Client: What chemical problem does this site on a clostridial RNA polymerase sigma factor pose?

Consultant: Its helices and loops mix greasy side chains with charged ones, so a binder must cover hydrophobic surface while giving any buried polar groups a partner. Every structure and outcome here is computed, not measured.

Client: The target is: MCPQQATDENYVGKMPNDEKLDEKIIKQVLSGDTGAFAIIVDRYKNRVFTMAYRMLSSREEAEDVSQETFIKIYRSLKTYDAGRTKFSTWVYRITYNLCIDYLRKRKEAAPLEEDILAASSGTPEEITEARDSAVRLHQAVQNLPEEYRVPLMLFHFQGLSYQEICRVLNVPMSIVKNRLFRARKLLREKLDGGEGSGM

The starting nanobody, numbered sequentially, is: QVQLQESGGGLVQPGGSLRLSCAASGFTFSTSGMRWYRQAPGEEREFVAFINPSGSLTNYADSVKGRFTISRDNGKNTLYLQMNSLKPEDTAVYFCVALELTAPPSWGQGTQVTVSS

In silico complex, binder last:
């Protein structure tokens, strides 16, 4: 059970036309103009890729999820119900589910080390310390159980509200808050109890 | 220790504008997501806006979409909220909130915004 949530994750000075355009394009595709689907891809490809990249920390997997997401959107478009949810929310839920599938496959196939490019300029000593700290934080986040890692990333990097996270994950608000609390606690324990500097 | 100091609140007539600022210290501002929340008397705190560390991604509550703009200056460790077309319903204490991965969100003391004719 999860409250309805109407907010988009991307605000770029949006006009009402964005939502009207989505509905128009969907109607065109469903009426047989399948070429119109390319417009949906163009409108959402960067948003889908950004979400997938933040969840998977792998450009290759994020590209794969992005392609698979649009195939699934196309195949499932008939089932979309504008009366129950906004199209953008529906797209993000599909993206989330595919990312979860990839994360589960990754655990079965042994984790891969991923580079996150967060380079900073500064003295050689400062650059090395910043890189080491970022690598440790990334590894600690990757080692979190999925149920804690996902809400943490949605809240802290994608900027979703608690209600938006509830809708994406299909869990109650109390679960989202509890998982975020535990995720932060686990990260503190790993970074403080380990060999490193804190974040 | 994280320190967040909001400023720029005040009394303004409906339709007016205000720009809130939040000076941040005690953490690495440039790698932290930032949010604005607000709280009207007798109400729970309400999400207003989010901006990611680089400033390339923002998110807004529906009630302020198109009227408010969140921005940041990582060189000055400062978060901003430009509020245009203010309504009486925007009257609240506005809080700056810092998001660190290993800690609960850190809250500022808040700045009062009052929209009244």
């Amino acid at each position: 059970m999860c409250p309805q949530q109407a907010t988009d994750e991307n605000y770029v000075g949006k006009m009402p036309n964005d939502e009207k355009l989505d509905e128009k394009i969907i109607k065109q595709v469903l009426s047989g103009d399948t070429g119109a689907f390319a417009i949906i891809v163009d409108r959402y490809k960067n948003r889908v890729f950004t979400m997938a990249y933040r969840m998977l920390s792998s450009r290759e997997e994020a590209e794969d999820v992005s392609q698979e997401t649009f195939i699934k959107i196309y195949r499932s478009l008939k089932t979309y119900d504008a009366g129950r949810t906004k199209f953008s929310t529906w797209v993000y839920r599909i993206t989330y589910n595919l990312c979860i599938d990839y994360l589960r496959k990754r655990k079965e196939a042994a984790p891969l080390e991923e580079d996150i490019l967060a380079a900073s300029s500064g003295t050689p000593e400062e650059i090395t310390e910043a890189r080491d700290s970022a690598v440790r934080l990334h590894q600690a986040v990757q080692n979190l159980p999925e149920e804690y890692r996902v809400p943490l990333m949605l809240f802290h990097f994608q900027g979703l509200s608690y209600q938006e996270i509830c809708r994406v994950l299909n869990v109650p608000m109390s679960i989202v808050k509890n998982r975020l609390f535990r995720a932060r606690k686990l990260l503190r324990e790993k970074l403080d109890g380990g060999e490193g500097s804190g974040m | 220790q994280v320190q967040l100091q909001e400023s720029g609140g005040g009394l303004v007539q409906p339709g007016g504008s205000l720009r809130l600022s939040c000076a941040a210290s005690g953490f690495t501002f440039s790698t932290s997501g930032m949010r604005w929340y607000r709280q009207a008397p007798g109400e729970e705190r309400e999400f207003v806006a989010f901006i990611n560390p680089s400033g390339s991604l923002t998110n807004y509550a529906d009630s302020v979409k198109g009227r408010f703009t969140i921005s940041r200056d990582n060189g000055k460790n400062t978060l901003y909220l430009q509020m245009n077309s203010l309504k009486p319903e925007d009257t609240a204490v506005y809080f700056c909130v810092a998001l660190e991965l290993t800690a609960p969100p850190s809250w500022g003391q808040g700045t009062q915004v009052t929209v009244s004719s």

Binder Arg35, in CDR1, hydrogen-bonds to the backbone of target Phe155 and Leu160 and rests against Phe155 and Gly159. Is Arg35Pro bad news for binding?

Consultant: No, the prediction is neutral. Proline makes no steady contact and the pose shifts, so those bonds seem dispensable here. The starting design stays our reference, the best so far.

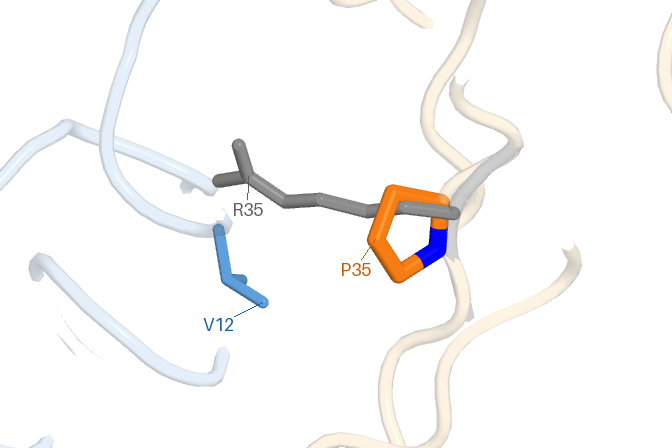
Arg35Pro near target Val12, with the old side chain gray, the new one orange and target residues blue. The close-ups each come from a single predicted structure, whose polar contacts are dashed; the text follows the consensus of the predictions, so the two can differ.

Client: In CDR3, Leu99 lies against target Phe155 and His156. Should Leu99Ile strengthen or weaken binding?

Consultant: Neither; predicted binding stays about the same. Isoleucine, similarly greasy, keeps both contacts despite a shifted pose. Leucine stays.

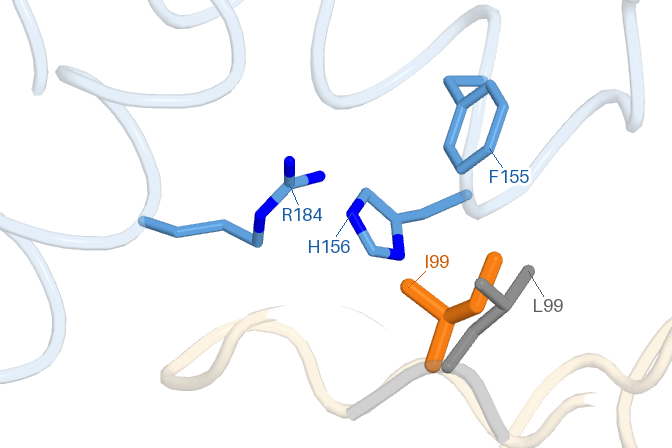
Leu99Ile with target Phe155, His156 and Arg184.

Client: Leu57, in CDR2, grazes target Gln158. Would Leu57Gly improve the binder?

Consultant: Probably not; it looks unchanged. Glycine has no steady contact, and the shifted pose brings binder Lys65 near target Arg47, another positive charge. There was apparently little to lose. The reference stands.

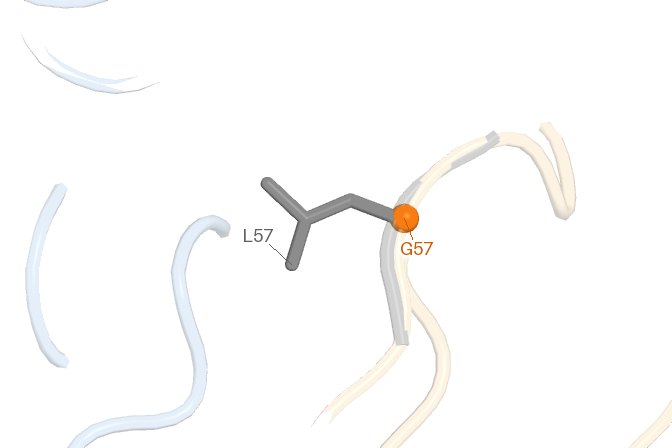
Leu57Gly, with no target residue close enough to draw.

Client: Asn59, in CDR2, hydrogen-bonds to target Glu164 and the Gly159 backbone. Is the Asn59Ser variant a better binder?

Consultant: No, they're predicted to be on par. Serine only brushes target Arg54, Gln158 and Gly159, but binder Pro105 shifts onto target Phe155, perhaps compensating. Asparagine stays.

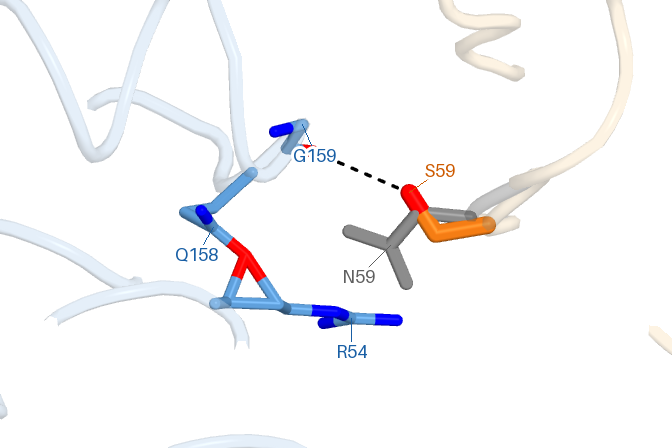
Asn59Ser with target Arg54, Gln158 and Gly159.

Client: Thr102, in CDR3, touches target Leu187 and Arg188, and its backbone hydrogen-bonds to the latter. Is Thr102Asp bad news?

Consultant: No, predicted binding holds level. In a shifted pose, aspartate loses that bond and adds contact with target Leu191, but forms no salt bridge with Arg188. Threonine stays.

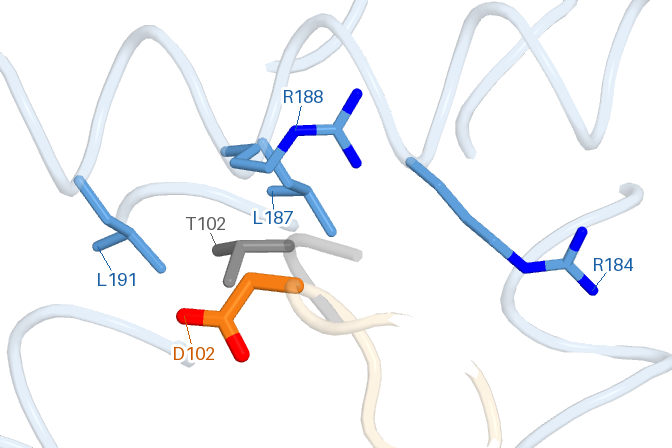
Thr102Asp with target Arg184, Leu187, Arg188 and Leu191.

Client: Arg35 and Asn59 both bond to the target backbone around Gly159. Do Arg35Thr and Asn59Ile together strengthen or weaken binding?

Consultant: They're predicted to weaken it, and no reliable pose emerges. Losing both sets of bonds may be too much, or isoleucine may suit this polar spot badly. Neither is kept.

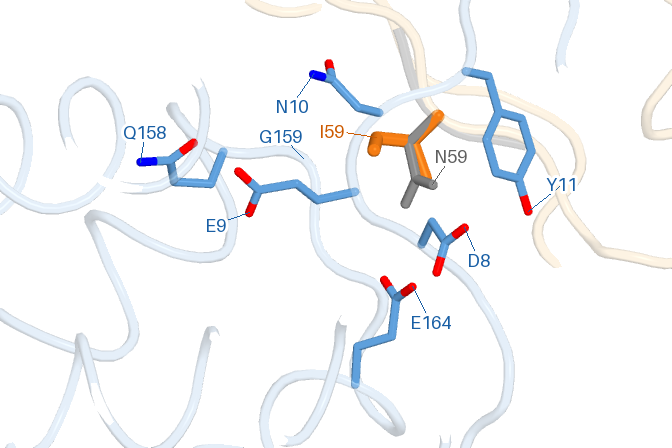
Asn59Ile laid onto the earlier pose, near target Gln158, Gly159 and Glu164.

Client: Would replacing those same bonding residues through Arg35Ile and Asn59Ile help?

Consultant: Probably not; it looks worse, again without a trustworthy pose. Both variants share Ile59 and lack Arg35, so the causes can't be separated. The reference stands.

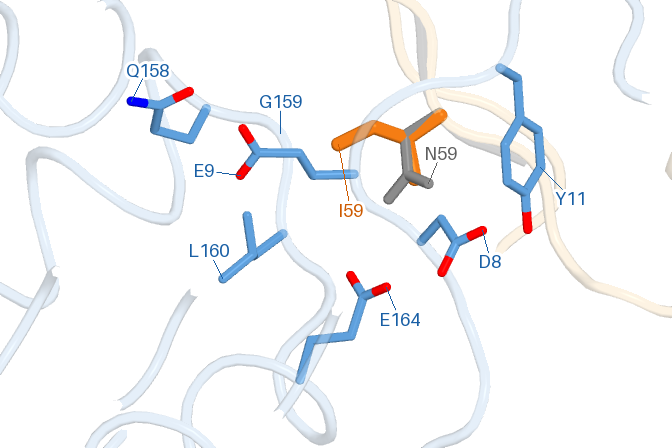
Asn59Ile laid onto the earlier pose, near target Gly159, Leu160 and Glu164.

Client: Asn52, in CDR2, just brushes target Phe157. Does Asn52Asp give a better binder?

Consultant: Yes, a far better one in the predictions. The pose shifts and aspartate forms a salt bridge with target Arg54. It is nearly asparagine's shape, so the charge is the likely cause. This becomes the reference.

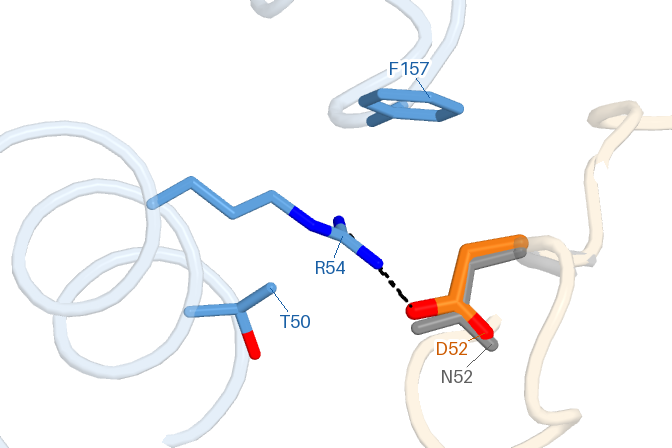
Asn52Asp with target Thr50, Arg54 and Phe157.

Client: Phe50, in CDR2, now covers target His156 through Gly159. Is Phe50Leu bad news?

Consultant: Yes, predicted binding suffers badly, and the pose becomes uncertain. Leucine is hydrophobic too, but probably can't cover that stretch as a flat ring does. Phenylalanine stays.

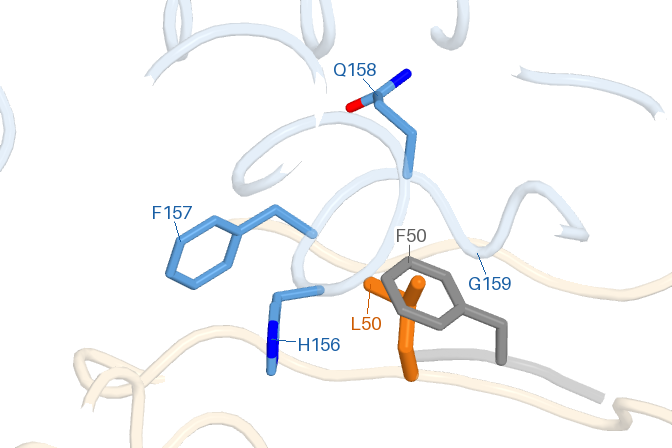
Phe50Leu with target His156, Phe157, Gln158 and Gly159.

Client: Thr31, in CDR1, meets target Ala134 and Leu137, while Ser56, in CDR2, skims target Asn46. Do Thr31Phe and Ser56Gly strengthen or weaken binding?

Consultant: They're predicted to strengthen it. Phe31 sits against target Leu137, His138 and Phe157, and the Gly56 backbone bonds to Asn46. Binder Phe50 and Leu57 let go of target His156 and Gln158, respectively. Either greater hydrophobic coverage or a more flexible loop could explain the gain. Both swaps enter the reference.

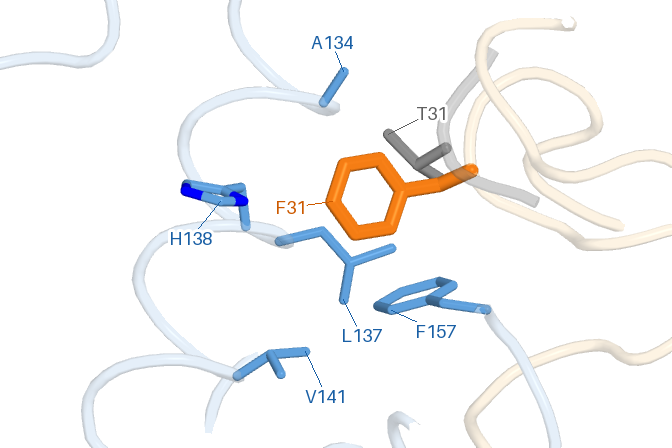
Thr31Phe with target Ala134, Leu137, His138 and Phe157.

Client: Leu99 still touches target Phe155 and His156, and now has a backbone bond to His156. Would Leu99His improve things?

Consultant: Probably not; it looks worse. Histidine keeps the bond but loses the packing. Binder Tyr37 gains target Tyr11, but binder Phe31, Gly56 and Lys65 lose their links to target Phe157, Asn46 and Asp18. The polar ring may fit poorly in this setting. The reference stands.

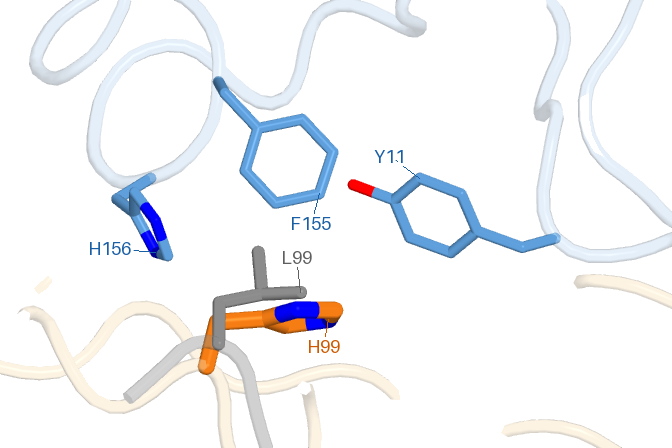
Leu99His with target Tyr11, Phe155 and His156.

Client: Ser32, in CDR1, has no steady contact, while Leu99 holds target Phe155 and His156. Is Ser32Tyr with Leu99His better than the reference?

Consultant: Yes, it's predicted to be the better binder. Tyr32 settles on target Leu137, and in the shifted pose His99 has both the packing and the backbone bond. Binder Phe50 and Leu57 regain their lost contacts, though Phe31 leaves target Phe157 and some framework contacts go. Since Leu99His alone looks worse, tyrosine seems to make the difference, perhaps by reseating the binder. Both swaps are carried forward.

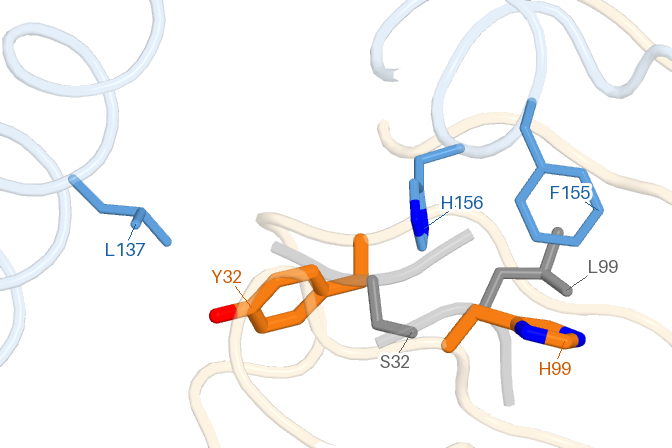
Ser32Tyr and Leu99His with target Leu137, Phe155 and His156.

Client: Arg35 retains its original bonds, and Asn59 now bonds to target Arg47 and the backbone of Gln158 and Gly159. Are Arg35Tyr and Asn59Asp bad news?

Consultant: Yes, predicted binding suffers greatly. The binder docks differently, with Tyr35 on target Gly13, and Asp59 touching target Pro16 and pairing with Arg47. That salt bridge seemingly can't replace the lost backbone bonds. Neither is kept.

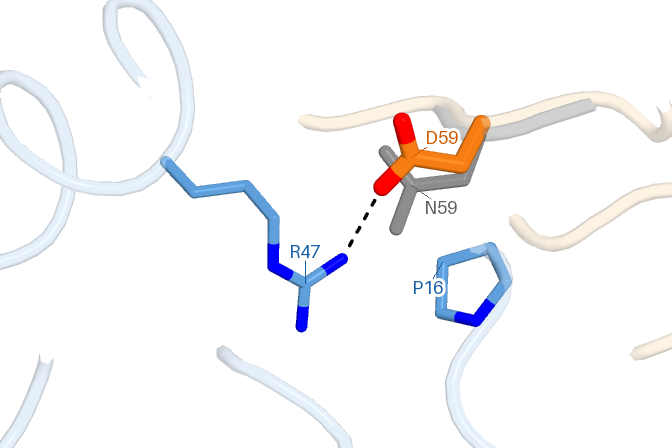
Asn59Asp with target Pro16 and Arg47.

Client: Gly33, in CDR1, grazes target His156, and Asp52 pairs with target Arg54. Do Gly33Asn and Asp52Tyr strengthen or weaken binding?

Consultant: They're predicted to weaken it sharply, leaving no dependable pose. Tyrosine can't form the salt bridge, a likely cause, though asparagine might also crowd the interface. The reference stands.

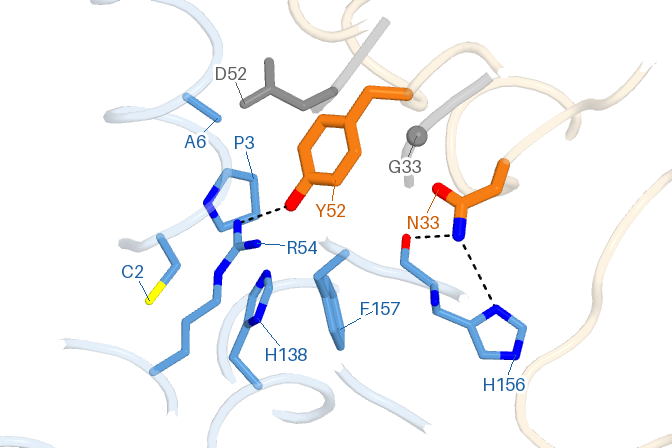
Gly33Asn and Asp52Tyr with target Arg54, His156 and Phe157.

Client: Leu57 now lies against target Arg47, Thr50 and Gln158, while Glu100, in CDR3, skims target His156. Would Leu57Trp with Glu100Ser help?

Consultant: Probably not; it looks far worse. Trp57 bonds to the Gln158 backbone but leaves Thr50, and Ser100 only brushes target His156 and Arg184. As the pose shifts, binder Tyr32, Gly56 and Thr58 lose their holds on target Leu137, Asn46 and Arg47. Tryptophan's bulk may be responsible, but the lost charge could matter too. Neither is kept.

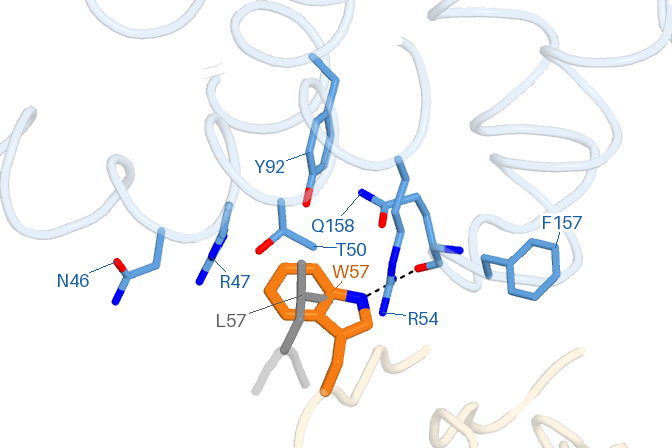
Leu57Trp with target Asn46, Arg47, Thr50 and Gln158.

Client: Leu101, in CDR3, nestles among target Leu137, Leu152, His156, Phe157 and Leu187, and Gly33 grazes His156. Is Gly33Arg with Leu101Ile a better binder?

Consultant: No, it's predicted to be far poorer. Ile101 keeps the same partners. Arg33 reaches target His156 and Phe157 but approaches the positive target Lys107, and binder Phe31, Tyr32 and Phe50 lose contacts as the pose shifts. Repulsion and crowding are plausible, though isoleucine isn't cleared. The reference stands.

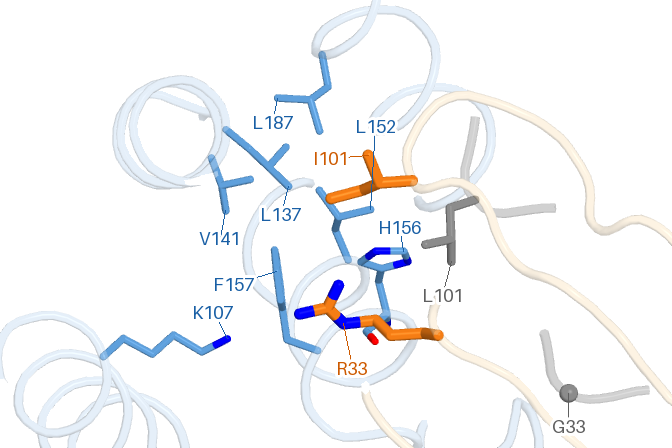
Gly33Arg and Leu101Ile with target Lys107, Leu137, His156 and Phe157.

Client: Which design is best overall?

Consultant: The one carrying Thr31Phe, Ser32Tyr, Asn52Asp, Ser56Gly and Leu99His. It has a confidently modelled interface and is predicted to bind far better than the start: QVQLQESGGGLVQPGGSLRLSCAASGFTFSFYGMRWYRQAPGEEREFVAFIDPSGGLTNYADSVKGRFTISRDNGKNTLYLQMNSLKPEDTAVYFCVAHELTAPPSWGQGTQVTVSS

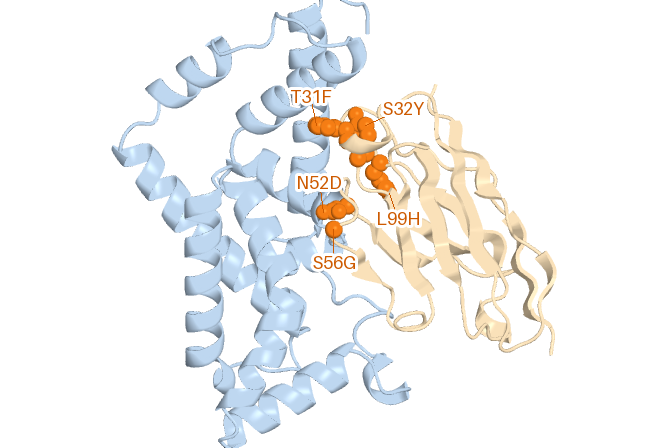
The final complex, with the target pale blue, the binder pale orange and changed side chains as orange spheres.

Client: What does this target want from a binder?

Consultant: The predictions most clearly favor a negative charge at binder position 52, facing target Arg54, and phenylalanine at 50, across target His156 to Gly159. They also favor aromatics at 31 and 32 over target Leu137, although Phe31 shares its credit with Gly56. Binder Leu101 occupies the neighboring hydrophobic patch, while Arg35 and Asn59 bond to the target backbone. His99 appears acceptable alongside Tyr32, but not without it.

They argue against replacing Arg35 and Asn59 together, or trading Phe50 for leucine. Enlarging Gly33 or Leu57 also looks risky, though that evidence comes only from paired swaps.